Side-chain replacements in a minibinder against a Pseudomonadota ATPase

The target, an ATPase or possibly one domain of it: MRDLMAELKELRLHGMASAWEELASQGEASTASSKWLLEHLLQQEHADRAVRSVNHQMNMAKLPVHRDLAGFDFSASSADARLVRDFSSLEFTDTAQNVVFIGGPGTGKTHLATALAVSGIKTHHKRIRFYSTVGLDNLLEREKYEGKAGRIAQGLLHTDLVILDELGYCSLVRAVVPCYITCYPSYTSTPAGSSPPTSASRNGRVCSVTPR

The starting binder, 71 residues long: PRRVRMSGDSEPLEALIQGLAEHRDELEPGDYEFYVRDRDGRYWRARGRVARHSPNLLAVIDDDPVEVAPQ

Predicted structure:
């Protein structure tokens, strides 16, 4: 049940909440004709704040160029439709789970991760940040070297999801993020009369393990 | 859940991710228990779920790998 007092307090409109409570205590007639108006105005304020929050989080996410975001299709005929649906809702961010996307170059891993991030921000109001794994590792090492108070690491603790592009896993990054998606390259190729293909080779730097 | 054995030349979680990549085309969607042997010959168990969003494999890893007895 939607409670008008709870909505006013949620919006941090404590003076209005107090005034409404006092008016309501004078009897139902004192508020009956105005309740629908106040509910309507609060719905508009909620909607405006939601739009501004989405815009802010889209700006902070630093997502790569958004190309084919309008066509993201979760209706694949996969036998695990529940898992695909769980991805689209970003419920995995609430349960300390991590996600790995595995595929060859040009298979849309970054576009898929970006589409989930856009959905997470716009529909599910998540705080999401995008980094290259090496870039984030370098930022964290620079912060440690310069003696800053771990500002980047602290900011990451307040995110719901971190998307890591390029390299797969880095222990230092794991220690400071609450949940992540990582895009891991894997090459599936058809032999062309030469050596059989292998899984994708990672050419990036192996991150240092943080102390436990 | 399906049980799958993997091995790698790295730490347990990285070995798991490498194994998922190597077996990308073989893994059926579903719930899994992964048994991973790391480069030191230690055995680890991780639980997760696998889905496919063509052409990519998607995996959700529930917990960090936990060291277990040899499988």
């Amino acid at each position: 049940m939607r409670d008008l007092m709870a909505e006013l307090k949620e919006l941090r409109l404590h003076g209005m909440a107090s005034a409404w409570e006092e008016l309501a205590s004078q009897g139902e007639a004192s508020t009956a004709s105005s309740k629908w108006l106040l509910e309507h105005l609060l719905q508009q304020e909620h909607a405006d704040r939601a739009v501004r929050s989405v815009n802010h989080q889209m700006n902070m996410a630093k997502l790569p160029v958004h190309r084919d975001l309008a066509g993201f299709d979760f209706s694949a005929s996969s036998a695990d439709a529940r898992l695909v649906r769980d991805f689209s809702s970003l419920e995995f961010t609430d349960t300390a789970q991590n996600v790995v996307f595995i595929g060859g170059p040009g298979t849309g891993k970054t576009h898929l991760a970006t589409a989930l991030a856009v959905s997470g921000i716009k529909t599910h109001h998540k705080r999401i940040r995008f980094y290259s794994t090496v870039g984030l590792d370098n930022l964290l090492e620079r912060e440690k070297y310069e003696g800053k108070a771990g500002r980047i690491a602290q900011g990451l603790l307040h995110t719901d999801l971190v998307i890591l592009d390029e390299l797969g896993y880095c222990s230092l990054v794991r220690a400071v993020v609450p949940c992540y998606i990582t895009c891991y390259p894997s090459y599936t190729s058809t032999p062309a009369g030469s050596s059989p293909p292998t899984s994708a080779s990672r050419n990036g730097r192996v991150c240092s393990v943080t102390p436990r | 859940p399906r049980r799958v054995r993997m091995s790698g030349d790295s730490e347990p979680l990285e070995a798991l991710i490498q194994g998922l990549a190597e077996h990308r085309d073989e893994l059926e969607p579903g719930d899994y228990e992964f048994y991973v042997r790391d480069r030191d010959g230690r055995y680890w168990r991780a639980r997760g779920r696998v889905a496919r969003h063509s052409p990519n494999l998607l995996a959700v890893i529930d917990d960090d790998p936990v060291e277990v007895a040899p499988q």

The site centred on a target strand running from Gln97 to Gly103. Binder strand 4 paired with it, binder helix 1 lay over Val100, Ile102 and Tyr184, and binder strands 3 and 4 met the helix bearing Leu83 and Phe87. Nothing here was made or assayed; all structures and binding effects are predictions. Each trial modified the incumbent, the best design so far, and was compared with it.

1. In p.Val50Trp, the binder exchanged a strand 3 valine that only grazed target Asp80 and Leu83. Predicted affinity was essentially unchanged. The indole reached target Ile102, but the binder shifted and its Leu20 and Arg24 left that residue, so the gain probably amounted to a trade.

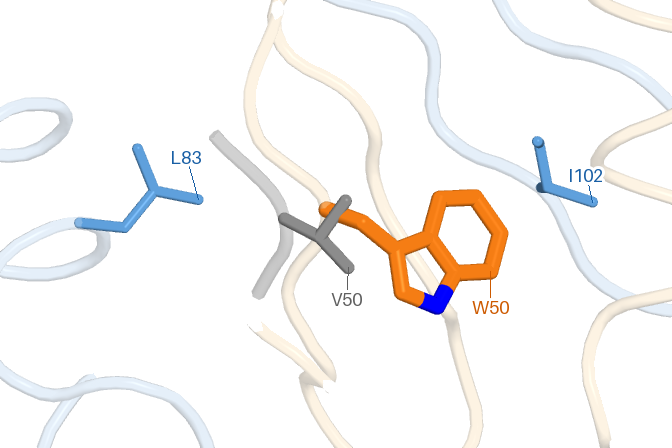
Replacement p.Val50Trp near Leu83 and Ile102, with the old side chain gray, the new one orange and target residues blue. Only one of the repeated predictions is pictured each time, with dashes for its possible hydrogen bonds; the text counts only contacts that most of the models share.

2. Next came p.Ala21Leu/p.Glu22Asp/p.Arg49Met/p.Val60Leu. On the target, Ala21 had touched Tyr184 and Ser186, Arg49 Leu83 and Asp86, and Val60 Phe87 and Gln97; Glu22 had no steady partner. Predicted affinity held level. Leu21 added target Ile102 and Leu60 added Phe92, gains perhaps offset by the lost Asp86 salt bridge and Ser186 hydrogen bond.

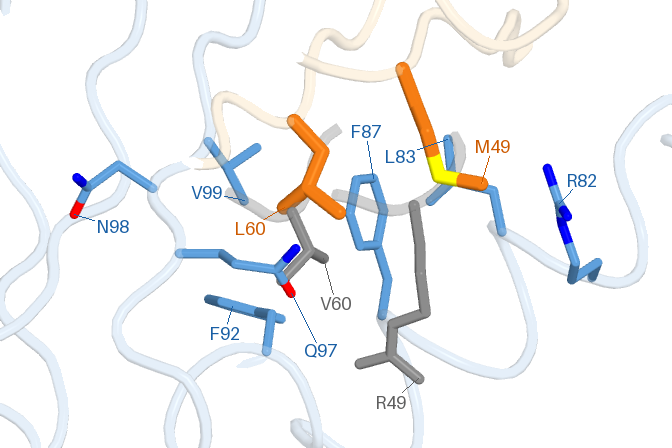
Replacements p.Val60Leu and p.Arg49Met near target Leu83, Phe87, Phe92 and Gln97.

3. The combination p.Ala21His/p.Ala51Val/p.His53Trp/p.Val60Trp again altered positions 21 and 60, along with Ala51, against target Leu83, and His53, hydrogen-bonded to the target backbone at Asp73. Predicted affinity stayed about the same. Trp53 lay against target Phe72, Ala79, Leu83 and Leu112, and Trp60 spread across Leu83, Phe87, Phe92 and Val99. The contacts do not explain why this extra packing brought nothing.

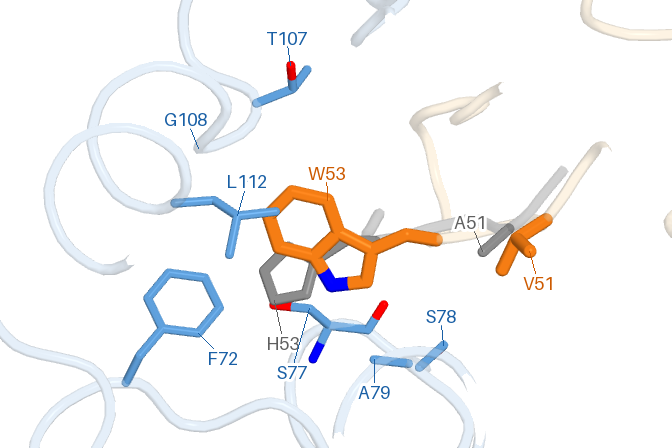
Replacements p.His53Trp and p.Ala51Val near target Phe72, Ser77, Ala79 and Leu112.

4. Replacement p.Glu22Gln neutralized a helix 1 residue with no steady target contact. There was no appreciable change in predicted affinity. Gln22 likewise found no partner, suggesting that charge here mattered little.

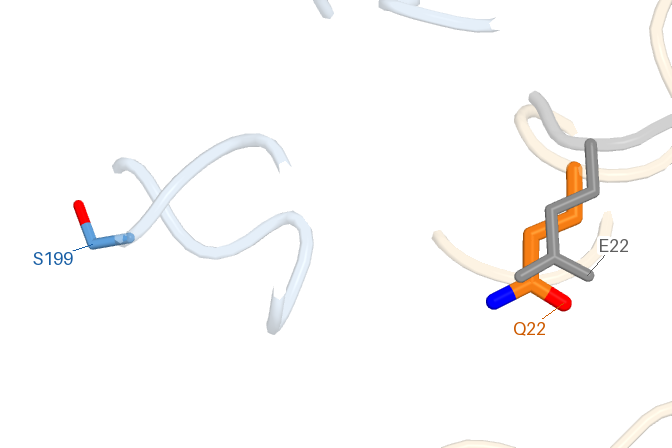
Replacement p.Glu22Gln, drawn with target Ser199.

5. In p.Glu11Asp/p.Arg24Gly/p.Arg49Ser/p.Leu57Gly, every side chain was shortened or removed. Arg24 had rested on target Ile102, Gly103 and Ser186, Arg49 on Leu83 and Asp86, and Leu57 on Ile102; Glu11 was free. Predicted affinity nevertheless remained similar. Much of that contact vanished, but Gly57 kept its backbone bond to Ile102, and new packing on target Val100 and Phe87 may have compensated.

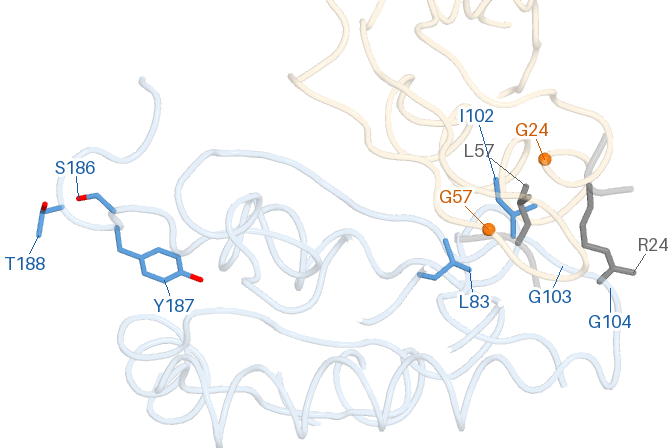
Replacements p.Arg24Gly and p.Leu57Gly near target Ile102, Gly103 and Ser186.

6. Of the residues altered in p.Ser10Asp/p.Glu14Asp/p.Gly19Glu/p.Asn56Asp, only Asn56 had engaged the target, hydrogen-bonding to Thr107. Predicted affinity decreased. Asp56 kept the side-chain bond but lost the backbone one, and binder Leu13 and Leu20 left target Tyr169 and Ile102. The added negative charge may have been unfavorable, though no single replacement could be blamed.

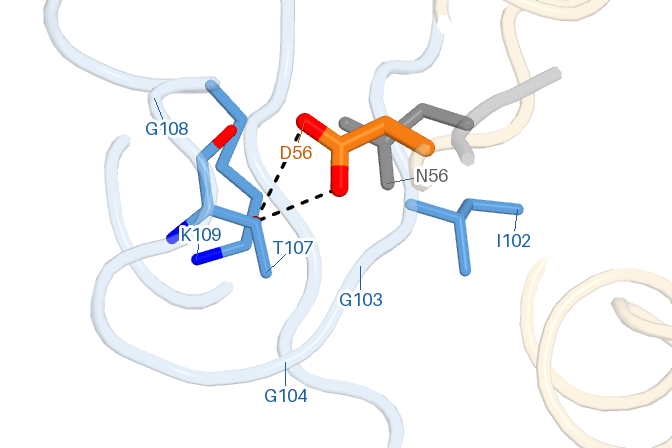
Replacement p.Asn56Asp near target Ile102, Thr107 and Lys109.

7. With p.Glu11Met, an unengaged acidic loop residue became hydrophobic. Predicted affinity was comparable to the incumbent's. Although the binder moved, Met11 made no lasting contact and so presumably buried little surface.

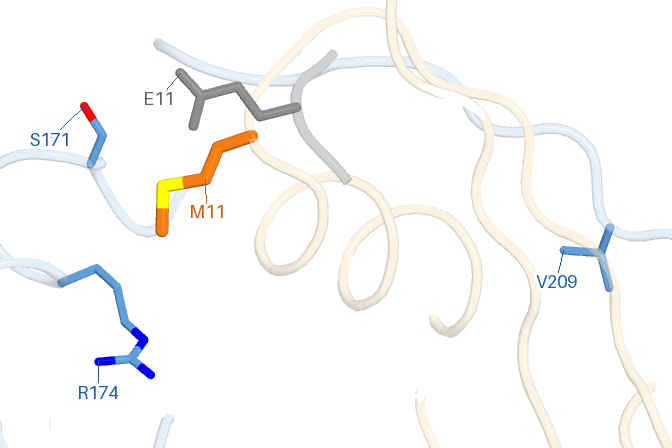
Replacement p.Glu11Met, drawn with target Ser171 and Arg174.

8. Trial p.Ile17Ala/p.Ala21Pro/p.Asn56Phe/p.Leu57Gly took away Ile17, which lay on target Val100 and Tyr184, and Ala21, Asn56 and Leu57, which met Tyr184, Thr107 and Ile102 respectively. The variant had lower predicted affinity. Phe56 found target Phe72, Lys109 and Leu112, but Ala17 scarcely reached Val100. Lost hydrophobic bulk and a proline within helix 1 were plausible causes.

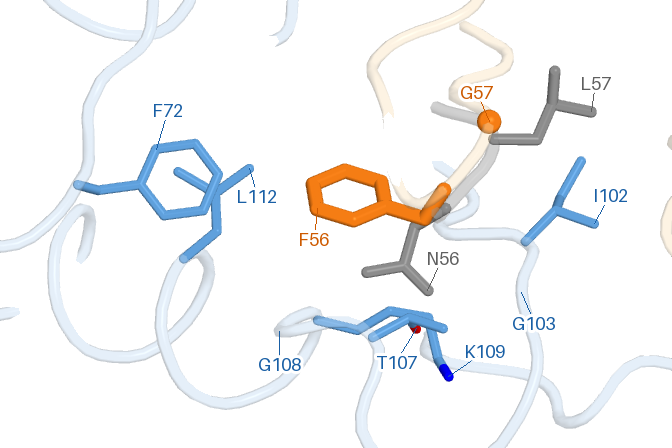
Replacements p.Asn56Phe and p.Leu57Gly near target Phe72, Ile102, Thr107 and Leu112.

9. Replacement p.Leu20Val trimmed a helix 1 residue lying against target Ile102. Predicted affinity decreased. Val20 still touched Ile102, but the binder shifted and its Arg24 lost target Gly103. Other variants had lost the Leu20 contact harmlessly, so valine's poorer fit to a helix may have mattered more.

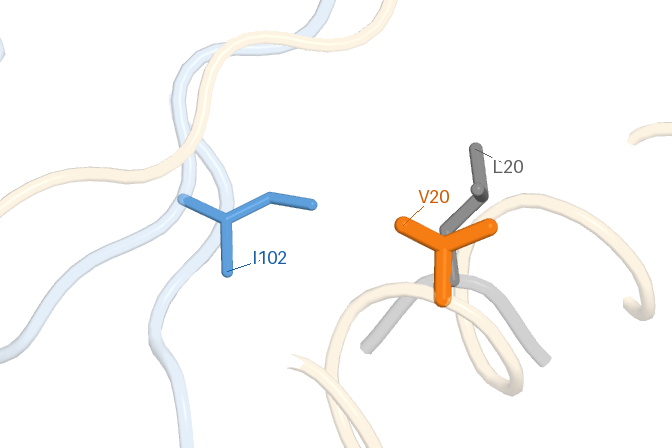
Replacement p.Leu20Val beside target Ile102.

10. In p.Glu11Ile/p.Val50His/p.Ala59Trp/p.Val60Ser, two peripheral positions changed along with Ala59, backbone-paired with target Val100, and Val60, which rested on Phe87 and Gln97. Predicted affinity was far lower, and no reliable binding mode emerged. A bulky indole on the pairing strand, or a polar serine facing Phe87, might have disrupted docking.

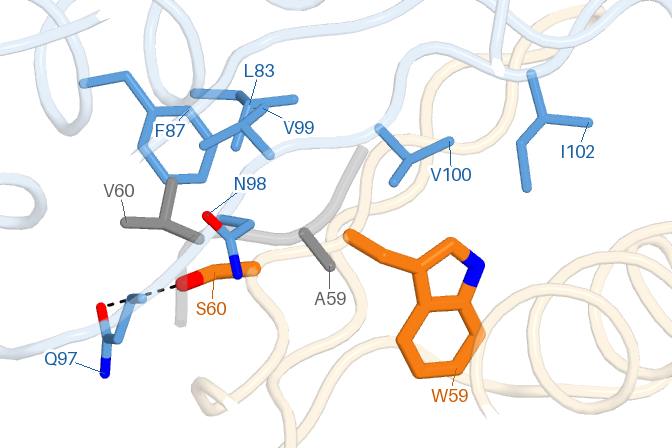
Replacements p.Val60Ser and p.Ala59Trp near target Phe87, Gln97 and Val100.

11. Replacement p.Gln18Phe put a ring where binder helix 1 had just brushed target Tyr184. Predicted affinity hardly moved. Phe18 settled against target Tyr184 and Arg205 while binder Leu20 left Ile102, apparently rearranging the packing without improving it.

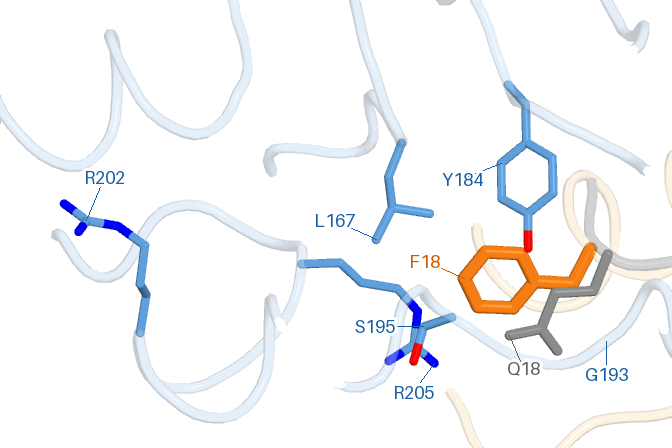
Replacement p.Gln18Phe near target Tyr184 and Arg205.

12. The set p.Asp25His/p.Pro29His/p.Arg49Met/p.Asp62His altered two residues without target partners, plus Arg49, salt-bridged to target Asp86, and Asp62, hydrogen-bonded to Gln97. Predicted affinity decreased sharply, and the binder could not be placed with confidence. Met49 had been tolerated in trial 2, which cast suspicion on the histidines or on the combination.

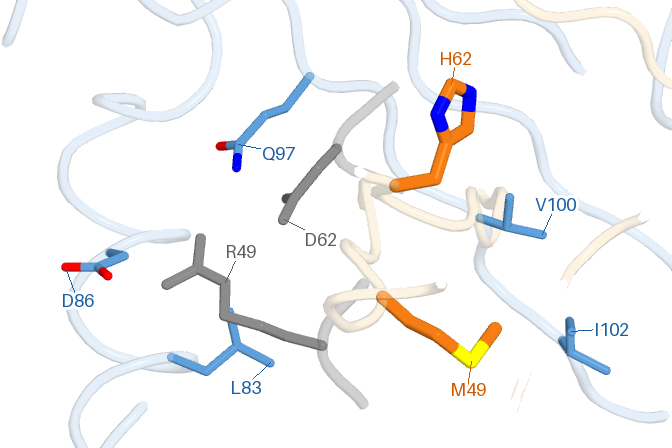
Replacements p.Arg49Met and p.Asp62His, overlaid on the incumbent's pose near target Leu83, Asp86 and Gln97.

13. In p.Glu11Ile/p.Leu13Ala/p.Glu14Val/p.Ala59Met, the glutamates had been free, Leu13 had touched target Tyr169, and Ala59 had paired with Val100. Predicted affinity was lower. Ile11 took over Tyr169, Val14 met target Leu167, and Met59 covered Val100 and Ile102. However, Ala13 made only glancing contact, binder Arg24 left Ile102 and the Asp86 salt bridge broke, losses that perhaps outweighed the gains.

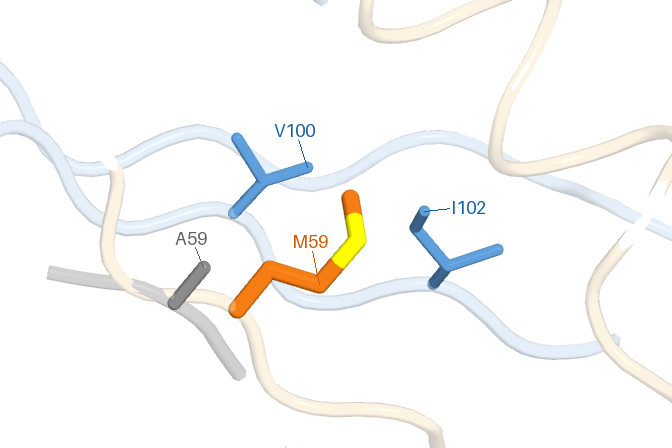
Replacement p.Ala59Met near target Val100 and Ile102.

14. Replacement p.His53Phe removed the strand 3 histidine bonded to the backbone of target Asp73. Predicted affinity increased, and this variant became the incumbent. Phe53 nestled among target Ala79, Phe87 and Leu112, a nonpolar pocket that probably suited it better than histidine. Tryptophan had brought no net gain here, but it was larger and came with other replacements. Binder strand 4 also appeared to slip by one residue: Asp62 now paired with target Asn98 in place of Ile61, and Ala59 and Ile61 faced Phe87.

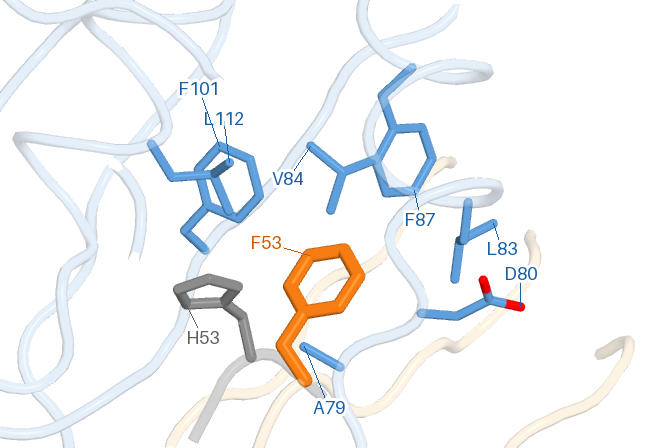
Replacement p.His53Phe among target Ala79, Leu83, Phe87 and Leu112.

15. On that background came p.Arg52Met/p.Ala59Ile/p.Ile61Phe/p.Asp62Phe. Arg52 had skimmed target Ser78, Ala59 had touched Phe87 and Phe101, Ile61 had touched Phe87 and Gln97, and Asp62 had paired with Asn98. Predicted affinity was higher again, and all four were carried forward. Met52 remained marginal, but Ile59 added target Leu83, Phe61 reached Leu83, Phe92 and Val99, and Phe62 lay on Asn98 and Val100 with its backbone pairing intact. Fuller hydrophobic packing on both faces of the strand was the likely reason, though no replacement was tested alone.

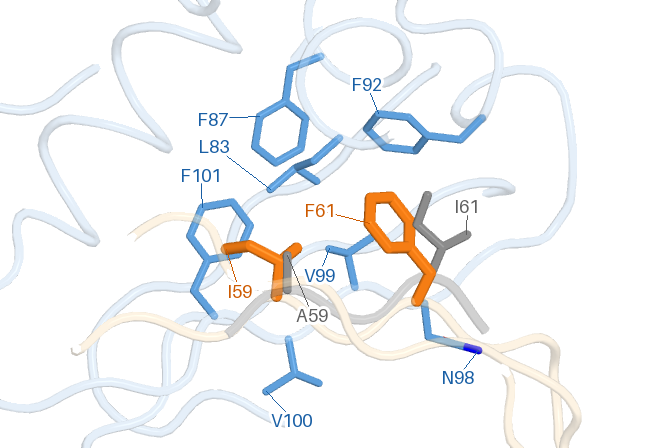
Replacements p.Ile61Phe and p.Ala59Ile near target Leu83, Phe87, Phe92, Val99 and Phe101.

16. Trial p.Glu11Met/p.Ala51Phe/p.Leu57Lys/p.Phe61His changed Glu11, by now hydrogen-bonded to target Tyr169; Ala51, against Leu83; Leu57, against Phe101 and Lys109; and Phe61, against Phe92 and Val99. A large decrease in predicted affinity followed, with no dependable model of the complex. Lys57 might have repelled target Lys109, Phe51 might have crowded Leu83, and His61 offered a more polar ring to a hydrophobic patch.

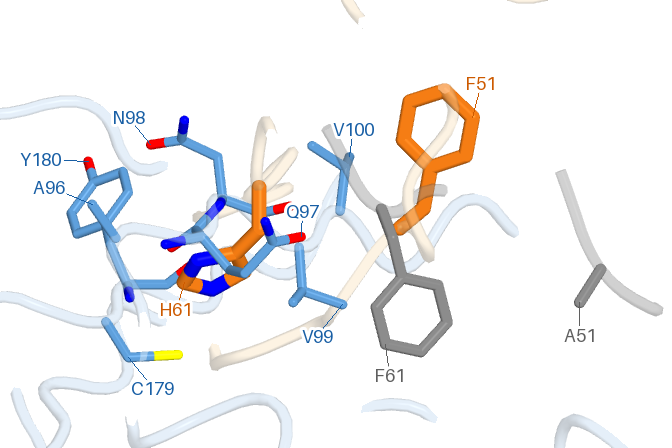
Replacements p.Phe61His and p.Ala51Phe, overlaid on the incumbent's pose near target Gln97, Asn98 and Val99.

The best design came from trial 15 and carried p.Arg52Met/p.His53Phe/p.Ala59Ile/p.Ile61Phe/p.Asp62Phe. Its interface was confidently modelled, and its predicted affinity was far higher than the starting binder's.

Its sequence: PRRVRMSGDSEPLEALIQGLAEHRDELEPGDYEFYVRDRDGRYWRARGRVAMFSPNLLIVFFDDPVEVAPQ

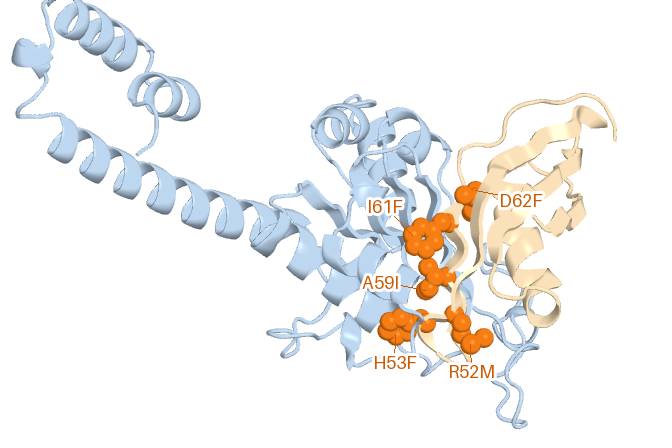
The final complex, with the target pale blue, the binder pale orange and side chains differing from the start as orange spheres.

Overall, the predictions favored a binder strand paired through positions 58, 60 and 62 with target Ile102, Val100 and Asn98. Beside it, they favored Phe53 in the pocket of target Ala79, Phe87 and Leu112, the only replacement that helped on its own. As a group, hydrophobic Ile59, Phe61 and Phe62 helped further, alongside the marginal Met52. Binder Leu13 and Ile17 covered the surface around target Tyr169, Val100 and Tyr184, while Arg49 and Asp64 made salt bridges to target Asp86 and Arg174, the former apparently dispensable in the starting design.

The predictions argued against valine at binder position 20 and, less certainly because the replacements came in groups, against shrinking Leu13 or Ile17, proline in helix 1, added acidic residues, and polar side chains facing the target's Phe87 and Phe92 patch. Extra bulk at binder positions 18 and 50 brought new contacts without higher predicted affinity.